User: The target is the ribosomal silencing factor RsfS from Bacteroidales.

Target sequence: MVVKKIENKLSQIMVEIAIKGMQDKKAKDITTIDLRNVEGSLFDYYVICTGNSPSHVDTISEAVDLEIKKSTGINPKKVEGLQNCQWVLLDYFDVIVHVMLEETRDFYKIEQMWKDAPQKHLENIE

Starting nanobody, numbered sequentially along the chain: QVQLVESGGGLVQAEGSLRLSCLVSGDLFGRGLLGWYRQAPGKQREFVARILADILISYADSVRGRFTISKDNSKKTLYLQMGSLQPEDTAVYYCRLTREDSYWGQGTQVTVSS

In silico complex, binder last:
């Protein structure tokens, strides 16, 4: 009984910390995808947001990294896409953070790839 | 129109190796979640491996360490390198591309003899 809540606590906490970093830098269209029931998934969650320029994508990505480091001491296992910042991926083992330009997000349509998994779409902050 | 064509299946002895190929026609190869699934006689189709953007790779536990998924973007071809094959790997193998919809190939038979 208690084990179920404890079992998922770290990855759920990391999702909320990532969202805070995204919101602090005014990322748009923040979406979470719960992958825990997807066959073969190594990850618990995707957290996806949109930046309006490569420099904004870079800024959001840095904020997420710093916020997670500050709150948990955890560094990403892997970071991809920093060279052009059209799509930055931060791999936190159970949680994958995607910070994308709008056109790149529309190109891949990650949410549609996982449309059968539970998703939450957060309202944008002014 | 997206079409997927698997090839490379066949009969192989246990502990052997085989490489499957999946040629993807159309513009979605670089934009989709690509994967391999398999279906043994009398069983449901099961996940084998998937790859997104050359970096997000997953494997079913039953094949981890023995199978390797990869792709060649210039040839629009998805691969599955299968090593240390066992009779329980016998199945029809399907490639899949997923975006808004899922697209499947017709399958290629892999038979592993003891």
């Amino acid at each position: 009984m208690v084990v179920k809540k404890i079992e998922n606590k770290l990855s759920q906490i990391m999702v909320e910390i990532a969202i805070k970093g995204m919101q602090d830098k005014k990322a748009k269209d923040i979406t979470t995808i719960d992958l825990r029931n997807v066959e073969g998934s190594l990850f618990d969650y995707y957290v996806i947001c949109t930046g309006n320029s490569p420099s904004h994508v870079d800024t959001i990505s840095e904020a997420v990294d710093l916020e997670i480091k500050k709150s948990t001491g955890i560094n990403p296992k892997k970071v991809e896409g920093l060279q052009n910042c059209q799509w930055v991926l931060l791999d936190y083992f159970d949680v994958i953070v995607h910070v994308m330009l709008e056109e790149t997000r529309d190109f891949y349509k990650i949410e549609q790839m996982w449309k059968d998994a539970p998703q939450k779409h957060l309202e944008n902050i002014e | 129109q997206v079409q997927l064509v698997e090839s490379g299946g066949g009969l192989v002895q246990a502990e052997g190796s085989l490489r499957l190929s999946c040629l993807v026609s159309g513009d979605l190869f670089g934009r989709g979640l690509l994967g391999w699934y398999r279906q043994a006689p009398g069983k449901q189709r099961e996940f084998v491996a998937r790859i997104l953007a050359d970096i997000l790779i997953s494997y079913a536990d039953s094949v981890r360490g023995r199978f390797t998924i990869s792709k060649d973007n210039s040839k629009k071809t998805l691969y599955l390198q299968m090593g240390s094959l066992q009779p329980e790997d016998t199945a029809v193998y399907y490639c899949r591309l997923t975006r808004e919809d899922s697209y499947w190939g017709q399958g290629t038979q892999v038979t592993v003899s003891s």

All structures and mutation effects here come from computational prediction, and none is measured.

The first step makes G30D and G32A in the binder's CDR1 and A53I in CDR2. G30 grazes target F107 and Y108, G32 grazes target M113, and A53 rests on target W87. What happens?

Expert: The modelled interaction gets stronger, and this design becomes the incumbent, the one that further mutations build on. I53 keeps target W87 and adds Y108, which binder R31 now reaches too. D30 and A32 only brush target Y108 and M113, respectively. A larger hydrophobic side chain spanning aromatic rings is a plausible reason, but the three mutations arrive together, so none can take the credit.

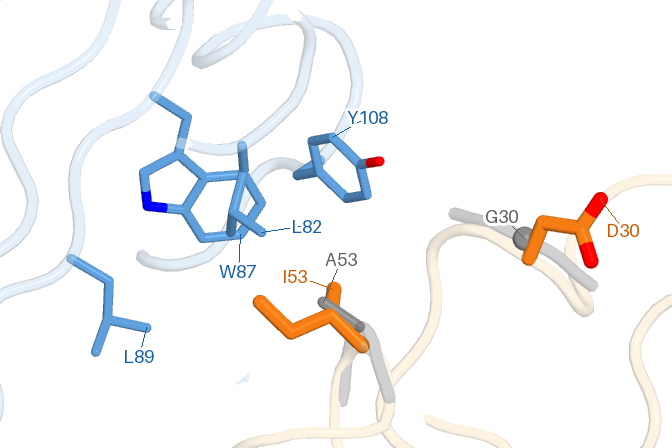
A53I and G30D near target W87, L89 and Y108, with old side chains in gray, new ones in orange and target residues in blue. Throughout, dashed lines are the polar contacts of just the one model drawn; only those that persist from model to model count as bonds in the text.

User: Next come D30S, L33A and S102D. D30 brushes target Y108, L33 in CDR1 lies against target M113 and W114, and S102 in CDR3 has no consistent partner.

Expert: This is expected to be a much weaker binder, so the incumbent stays. The variant cannot be placed reliably on the target. Shortening L33 would remove much of its nonpolar contact, which makes it the likeliest cause, though the other mutations may contribute.

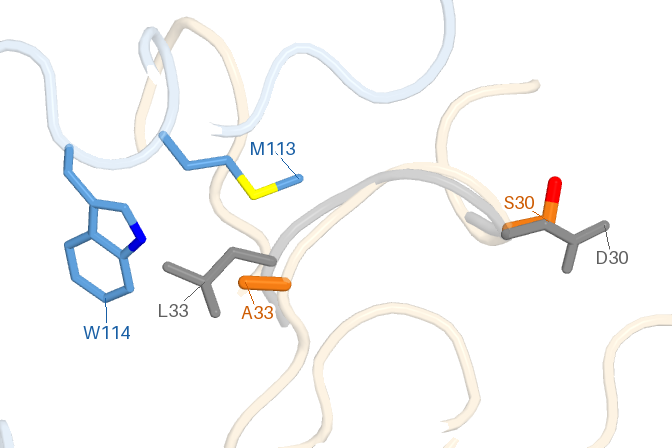
L33A and D30S, shown with target M113 and W114.

User: What about L56P alone? This CDR2 leucine touches target L89 and I96.

Expert: It is predicted to be strongly deleterious and is dropped. No dependable binding arrangement emerges. Proline lacks leucine's reach toward that hydrophobic patch and also restricts the backbone, so it may both remove contact and distort CDR2.

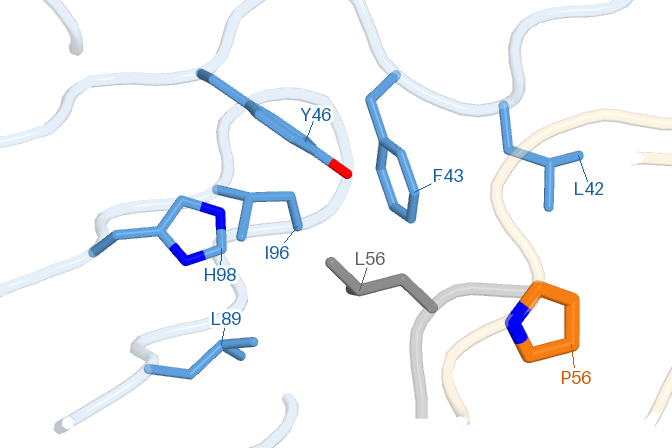
L56P with target F43, Y46, L89 and I96.

User: R31 in CDR1 leans on target F107 and Y108. How does R31M fare?

Expert: It is predicted to impair binding, and R31 stays. M31 touches the same rings, but binder I53 loses its contact with target Y108. Arginine's flat, charged tip may suit aromatic neighbors better than methionine does, although the contacts do not establish that.

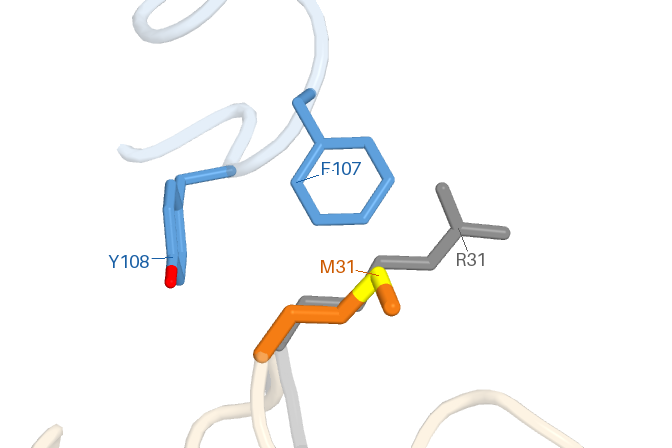
R31M beside target F107 and Y108.

User: The next step combines L33F, I53Y and T98D. L33 meets target M113 and W114, I53 meets target W87 and Y108, and T98 in CDR3 touches target M113.

Expert: The modelled interaction gets far weaker, and all three are discarded. The prediction does not settle on a complex. The new rings could crowd the interface, while aspartate brings a charge next to a nonpolar methionine. These possibilities cannot be separated here.

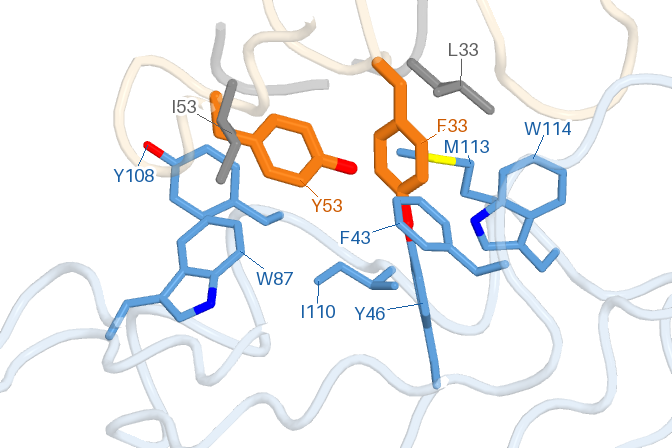
I53Y and L33F among target W87, Y108, I110, M113 and W114.

User: And I55A? In the incumbent, this CDR2 isoleucine sits against target E80 and L82.

Expert: The mutation is predicted to be beneficial and joins the incumbent. A55 only skims target E80 and L89, but its neighbors gain: binder L52 reaches target Y108 and I110, and binder L56 reaches target W87. Removing bulk here probably lets the rest of CDR2 settle more closely, so a side chain that makes contact is not necessarily helping.

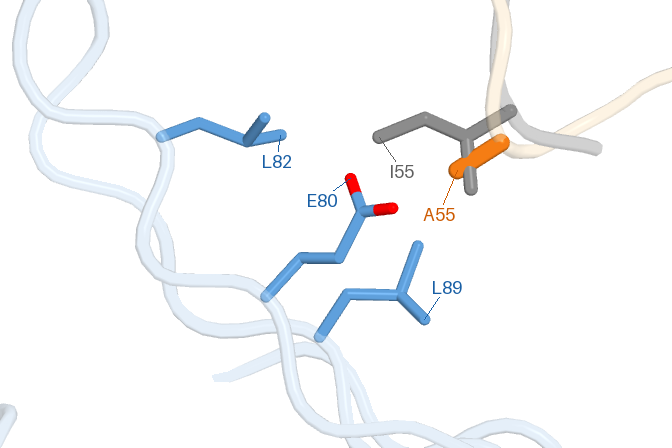
I55A near target E80, L82 and L89.

User: Now L52R and S58D, both in CDR2. L52 contacts target Y108, I110 and M113, while S58 lightly touches target G40 and F43.

Expert: The pair is predicted to improve binding, and both carry forward. R52 hydrogen-bonds to target S41 and Y46 and lies against F43 and W114. D58 sits against target G40 and S41 and hydrogen-bonds to the backbone of L42.

The loop's other contacts rearrange. Binder I53 picks up target I110 and M113, which L52 used to touch, and binder D54 gains a hydrogen bond to target Y46. Binder L56 gives up target W87, L89 and H98. The likely benefit is a set of new hydrogen bonds with the hydrophobic patch still covered, though each mutation's share is unknown.

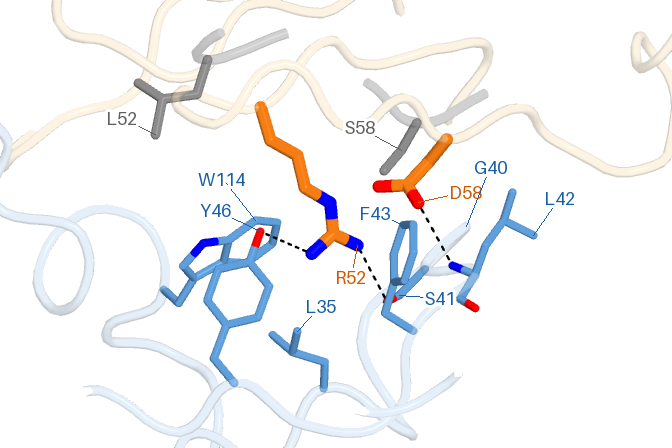
L52R and S58D with target G40, S41, L42, F43, Y46 and W114.

User: Binder L56 now rests on target F43 and I96. What does L56D do?

Expert: A much weaker binder is expected, so leucine stays. The variant's position on the target is uncertain. Aspartate would have to shed water beside nonpolar side chains that offer its charge nothing in return. Together with the proline result, this suggests that the site wants a hydrophobic side chain with some reach.

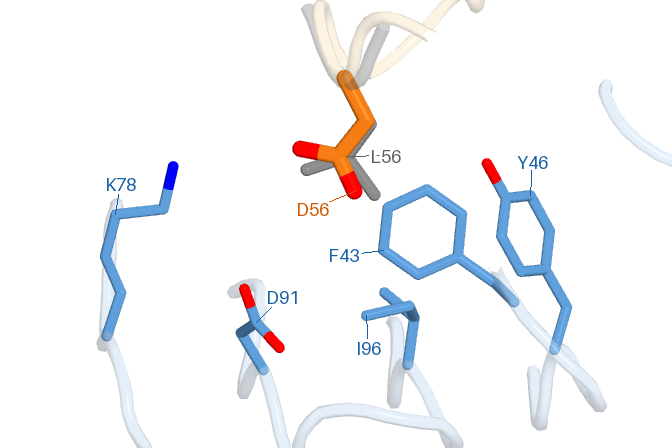
L56D overlaid on the incumbent's pose, near target F43, Y46, D91 and I96.

User: The next mutation is I53T. The isoleucine sits among target W87, Y108, I110 and M113.

Expert: The modelled interaction gets much weaker, and the mutation is rejected. The binder moves to a different pose, in which T53 has no lasting contact. Threonine is branched like isoleucine, but smaller and polar, so it probably suits this nonpolar cluster poorly. The starting design manages with alanine here, so the hydroxyl or the rearranged loop may matter as well as size.

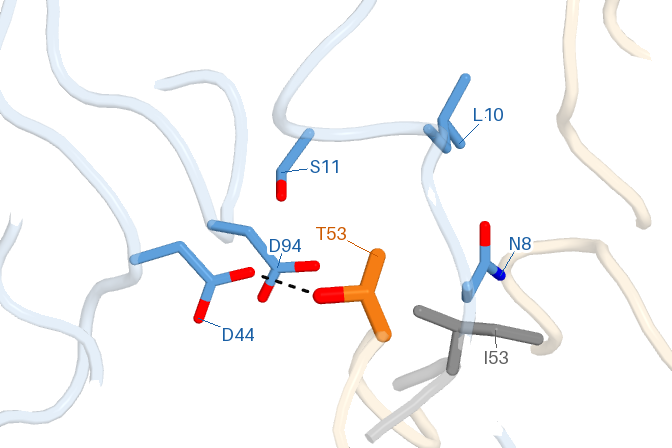
I53T with the incumbent overlaid on the variant's pose, near target N8, L10, S11, D44 and D94.

User: R99 in CDR3 hydrogen-bonds to the backbone of target F107 and touches target K109, a nearby like charge. What is the outcome of R99H?

Expert: It is predicted to be deleterious, and the incumbent is unchanged. H99 contacts target Y108 and K109 without the hydrogen bond. Elsewhere, binder F47 loses its backbone hydrogen bond to target E39, and binder D58 loses touch with target S41. Arginine's long reach may help seat the binder, outweighing any repulsion from the lysine.

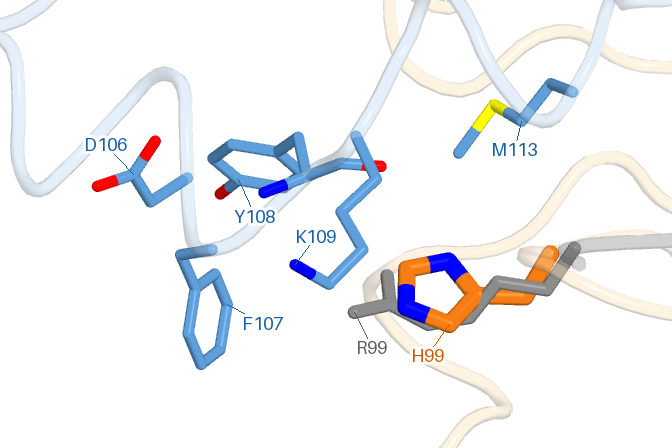
R99H beside target F107, Y108 and K109.

User: What about L56V with R99F? L56 touches target F43 and I96, and R99 has its hydrogen bond to target F107 and its contact with K109.

Expert: Together they are predicted to impair binding, and neither is kept. V56 retains target F43 but not I96, while F99 lies against target Y108 and K109. Binder R31 takes over hydrogen bonding to the target F107 backbone. However, binder L33 loses target M113, and binder F47 loses both its backbone bond to target E39 and its contact with G40. Either mutation could be responsible for this apparently looser fit.

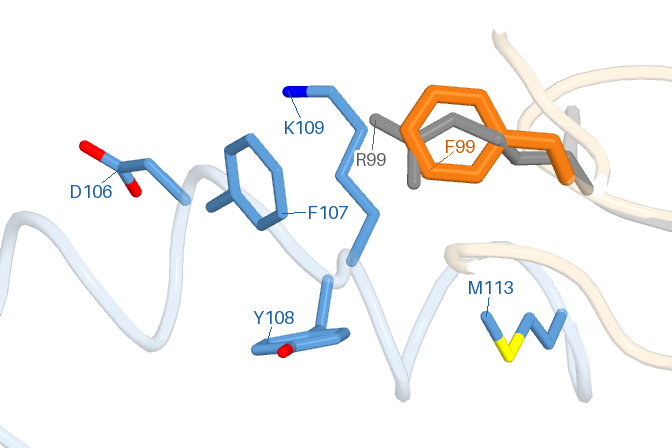
R99F near target F107, Y108, K109 and M113.

User: Then come I53L, I57L and D58H, all in CDR2. I53 touches target W87, Y108, I110 and M113, and I57 grazes target L42 and F43. D58 meets target G40 and S41 and bonds to the L42 backbone.

Expert: This combination is expected to be a far weaker binder and is set aside. No trustworthy pose is found. The leucine swaps are chemically mild, whereas histidine replaces a compact, charged hydrogen-bond acceptor with a ring. That makes D58H a suspect, but this step does not isolate it.

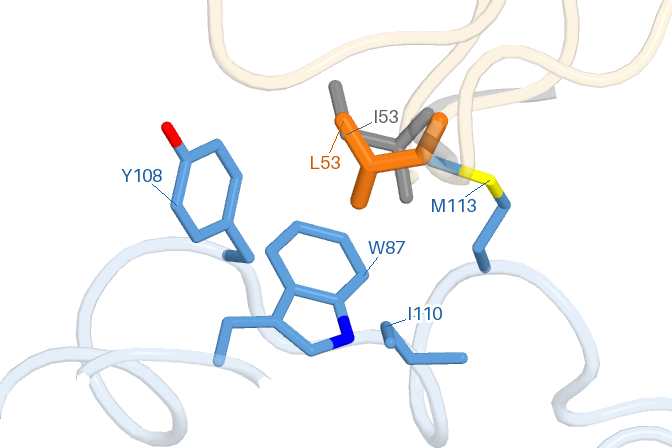
I53L among target W87, Y108, I110 and M113.

User: Suppose I53L is paired with R99H instead. I53 starts in the same nonpolar cluster, and R99 beside target F107 and K109.

Expert: The modelled interaction gets weaker, so the incumbent holds. L53 keeps target W87, Y108 and M113 but misses I110, and binder D54 loses a hydrogen bond to target H98. This time H99 does bond to the target F107 backbone while touching K109, so that bond alone may not explain the preference for arginine.

Since R99H is unfavorable by itself, the cost of I53L is unclear. Leucine at 53 is at least compatible with a defined pose, which points toward I57L or D58H in the previous step.

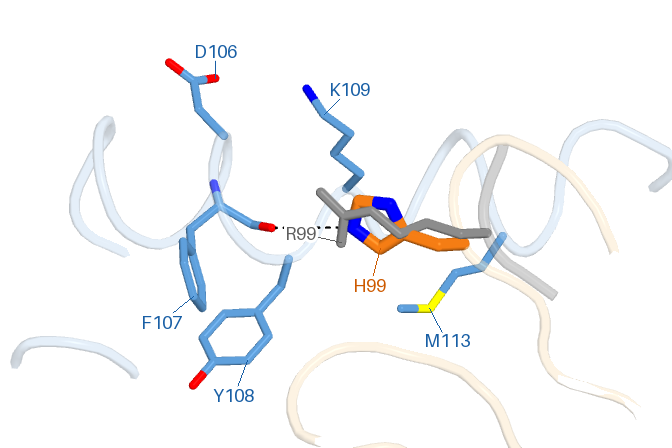
R99H with target D106, F107, Y108 and K109.

User: Another step makes R31I, D58Y and R99T. R31 rests on target F107, D58 lies along target G40 to L42, and R99 engages target F107 and K109.

Expert: These are predicted to impair binding severely, and none carries forward. The model cannot dock the variant with any certainty. Both arginines near target F107 become shorter, and a large ring replaces aspartate against the target loop. Several losses may add up, but their shares are unknown.

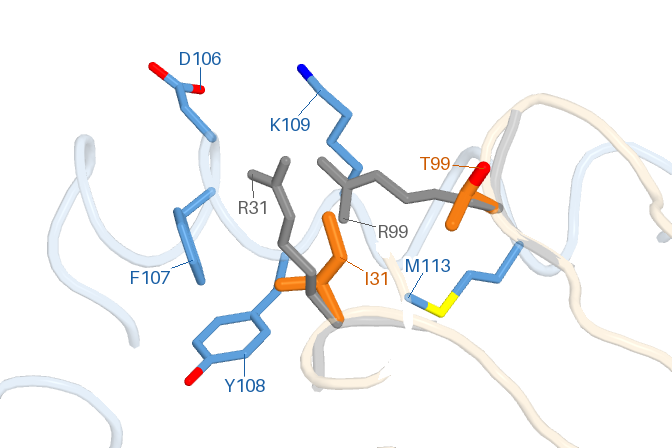
R99T and R31I overlaid on the incumbent's pose, near target F107, Y108 and K109.

User: How about D58Q and E100P? D58 bonds to the backbone of target L42. E100 in CDR3 touches target Q112 and uses its own backbone to hydrogen-bond with target K115.

Expert: The pair is predicted to be highly deleterious and is dropped. Its binding geometry is unresolved. Glutamine is longer than aspartate and uncharged, while proline has no backbone NH and could bend CDR3 away from the target. Either might disrupt a hydrogen bond.

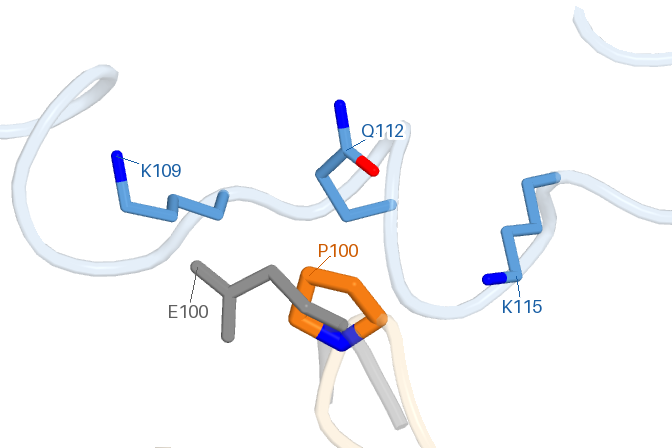
E100P overlaid on the incumbent's pose, beside target K109, Q112 and K115.

User: Next are D30T and D58N. D30 just brushes target Y108, and D58 has its contacts with target G40, S41 and L42.

Expert: The modelled interaction gets far weaker, and both aspartates stay. No convincing placement is obtained. Asparagine nearly matches aspartate in shape, so the charge at 58 may matter, perhaps by making a better acceptor for a backbone NH. Still, every replacement of D58 comes with other mutations, and D30 could influence the shape of CDR1 despite its slight contact.

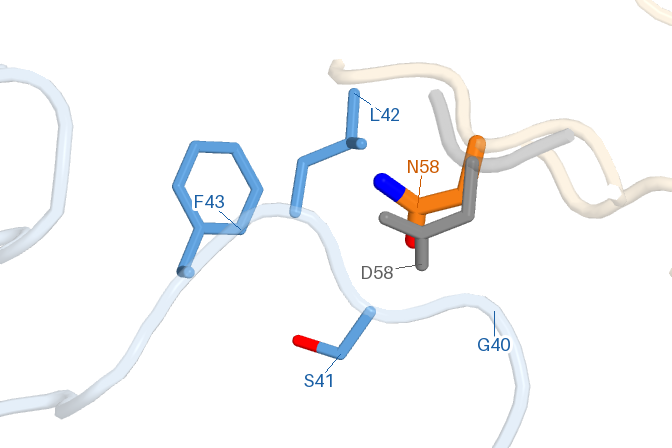
D58N beside target G40, S41, L42 and F43.

User: What happens with L33P alone? The leucine lies against target M113 and W114.

Expert: It is expected to be a much weaker binder, so L33 remains. P33 still touches target M113 but no longer reaches W114. Lost contact with the tryptophan, possibly along with backbone strain, is a reasonable explanation. The variants carrying alanine or phenylalanine here also do poorly, consistent with a need for leucine's size and shape.

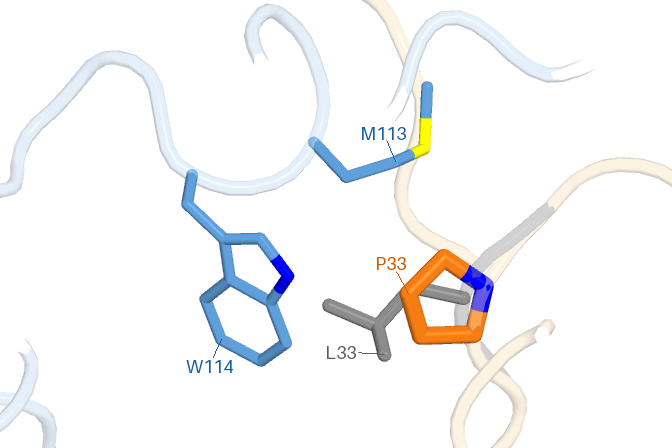
L33P next to target M113 and W114.

User: And D54G? This CDR2 aspartate hydrogen-bonds to target Y46 and H98 and sits against W87, L89 and H98.

Expert: The mutation is predicted to impair binding greatly and is not adopted. The variant has no well-defined place on the target. Glycine removes the side chain's hydrogen bonds and surface contact while making the loop more flexible. Because it is the only change, it suggests that D54 is an important anchor.

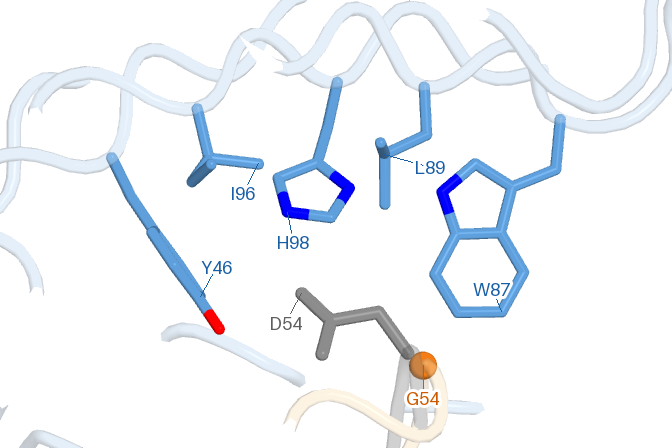
D54G overlaid on the incumbent's pose, with target Y46, W87, L89 and H98.

User: Which design comes out best overall?

Expert: The incumbent formed at the seventh step, carrying G30D, G32A, L52R, A53I, I55A and S58D. It is expected to be a much stronger binder than the starting nanobody, and its interface is predicted with confidence.

Final sequence: QVQLVESGGGLVQAEGSLRLSCLVSGDLFDRALLGWYRQAPGKQREFVARIRIDALIDYADSVRGRFTISKDNSKKTLYLQMGSLQPEDTAVYYCRLTREDSYWGQGTQVTVSS

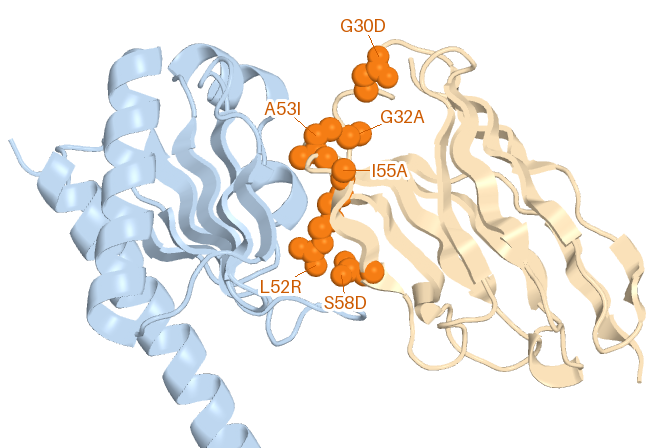
The whole final complex, with the target in pale blue, the binder in pale orange and the side chains that differ from the start as orange spheres.

User: What does this target want from a binder?

Expert: The predictions favor a CDR2 that combines hydrophobic fit with well-placed polar groups. On the nonpolar side, they favor isoleucine at 53 for target W87, Y108, I110 and M113, and leucine at 56 for target F43 and I96, with a small residue at 55. On the polar side, they favor aspartate at 54 for target Y46 and H98. Arginine at 52 for target S41 and Y46 and aspartate at 58 for the target L42 backbone are supported as a pair.

Outside CDR2, they favor leucine at 33 against target M113 and W114, and arginines at 31 and 99 near target F107, despite the neighboring K109. Binder F47 and R50 hold target E39, and binder E100 meets target Q112 and K115, though none of these is tested alone.

The predictions argue against proline at 33 or 56, a polar or charged group at 53 or 56, and stripping the side chain from 54. Restoring bulk at 55 or replacing the arginines at 31 and 99 is also disfavored, as is changing D58, on less direct evidence.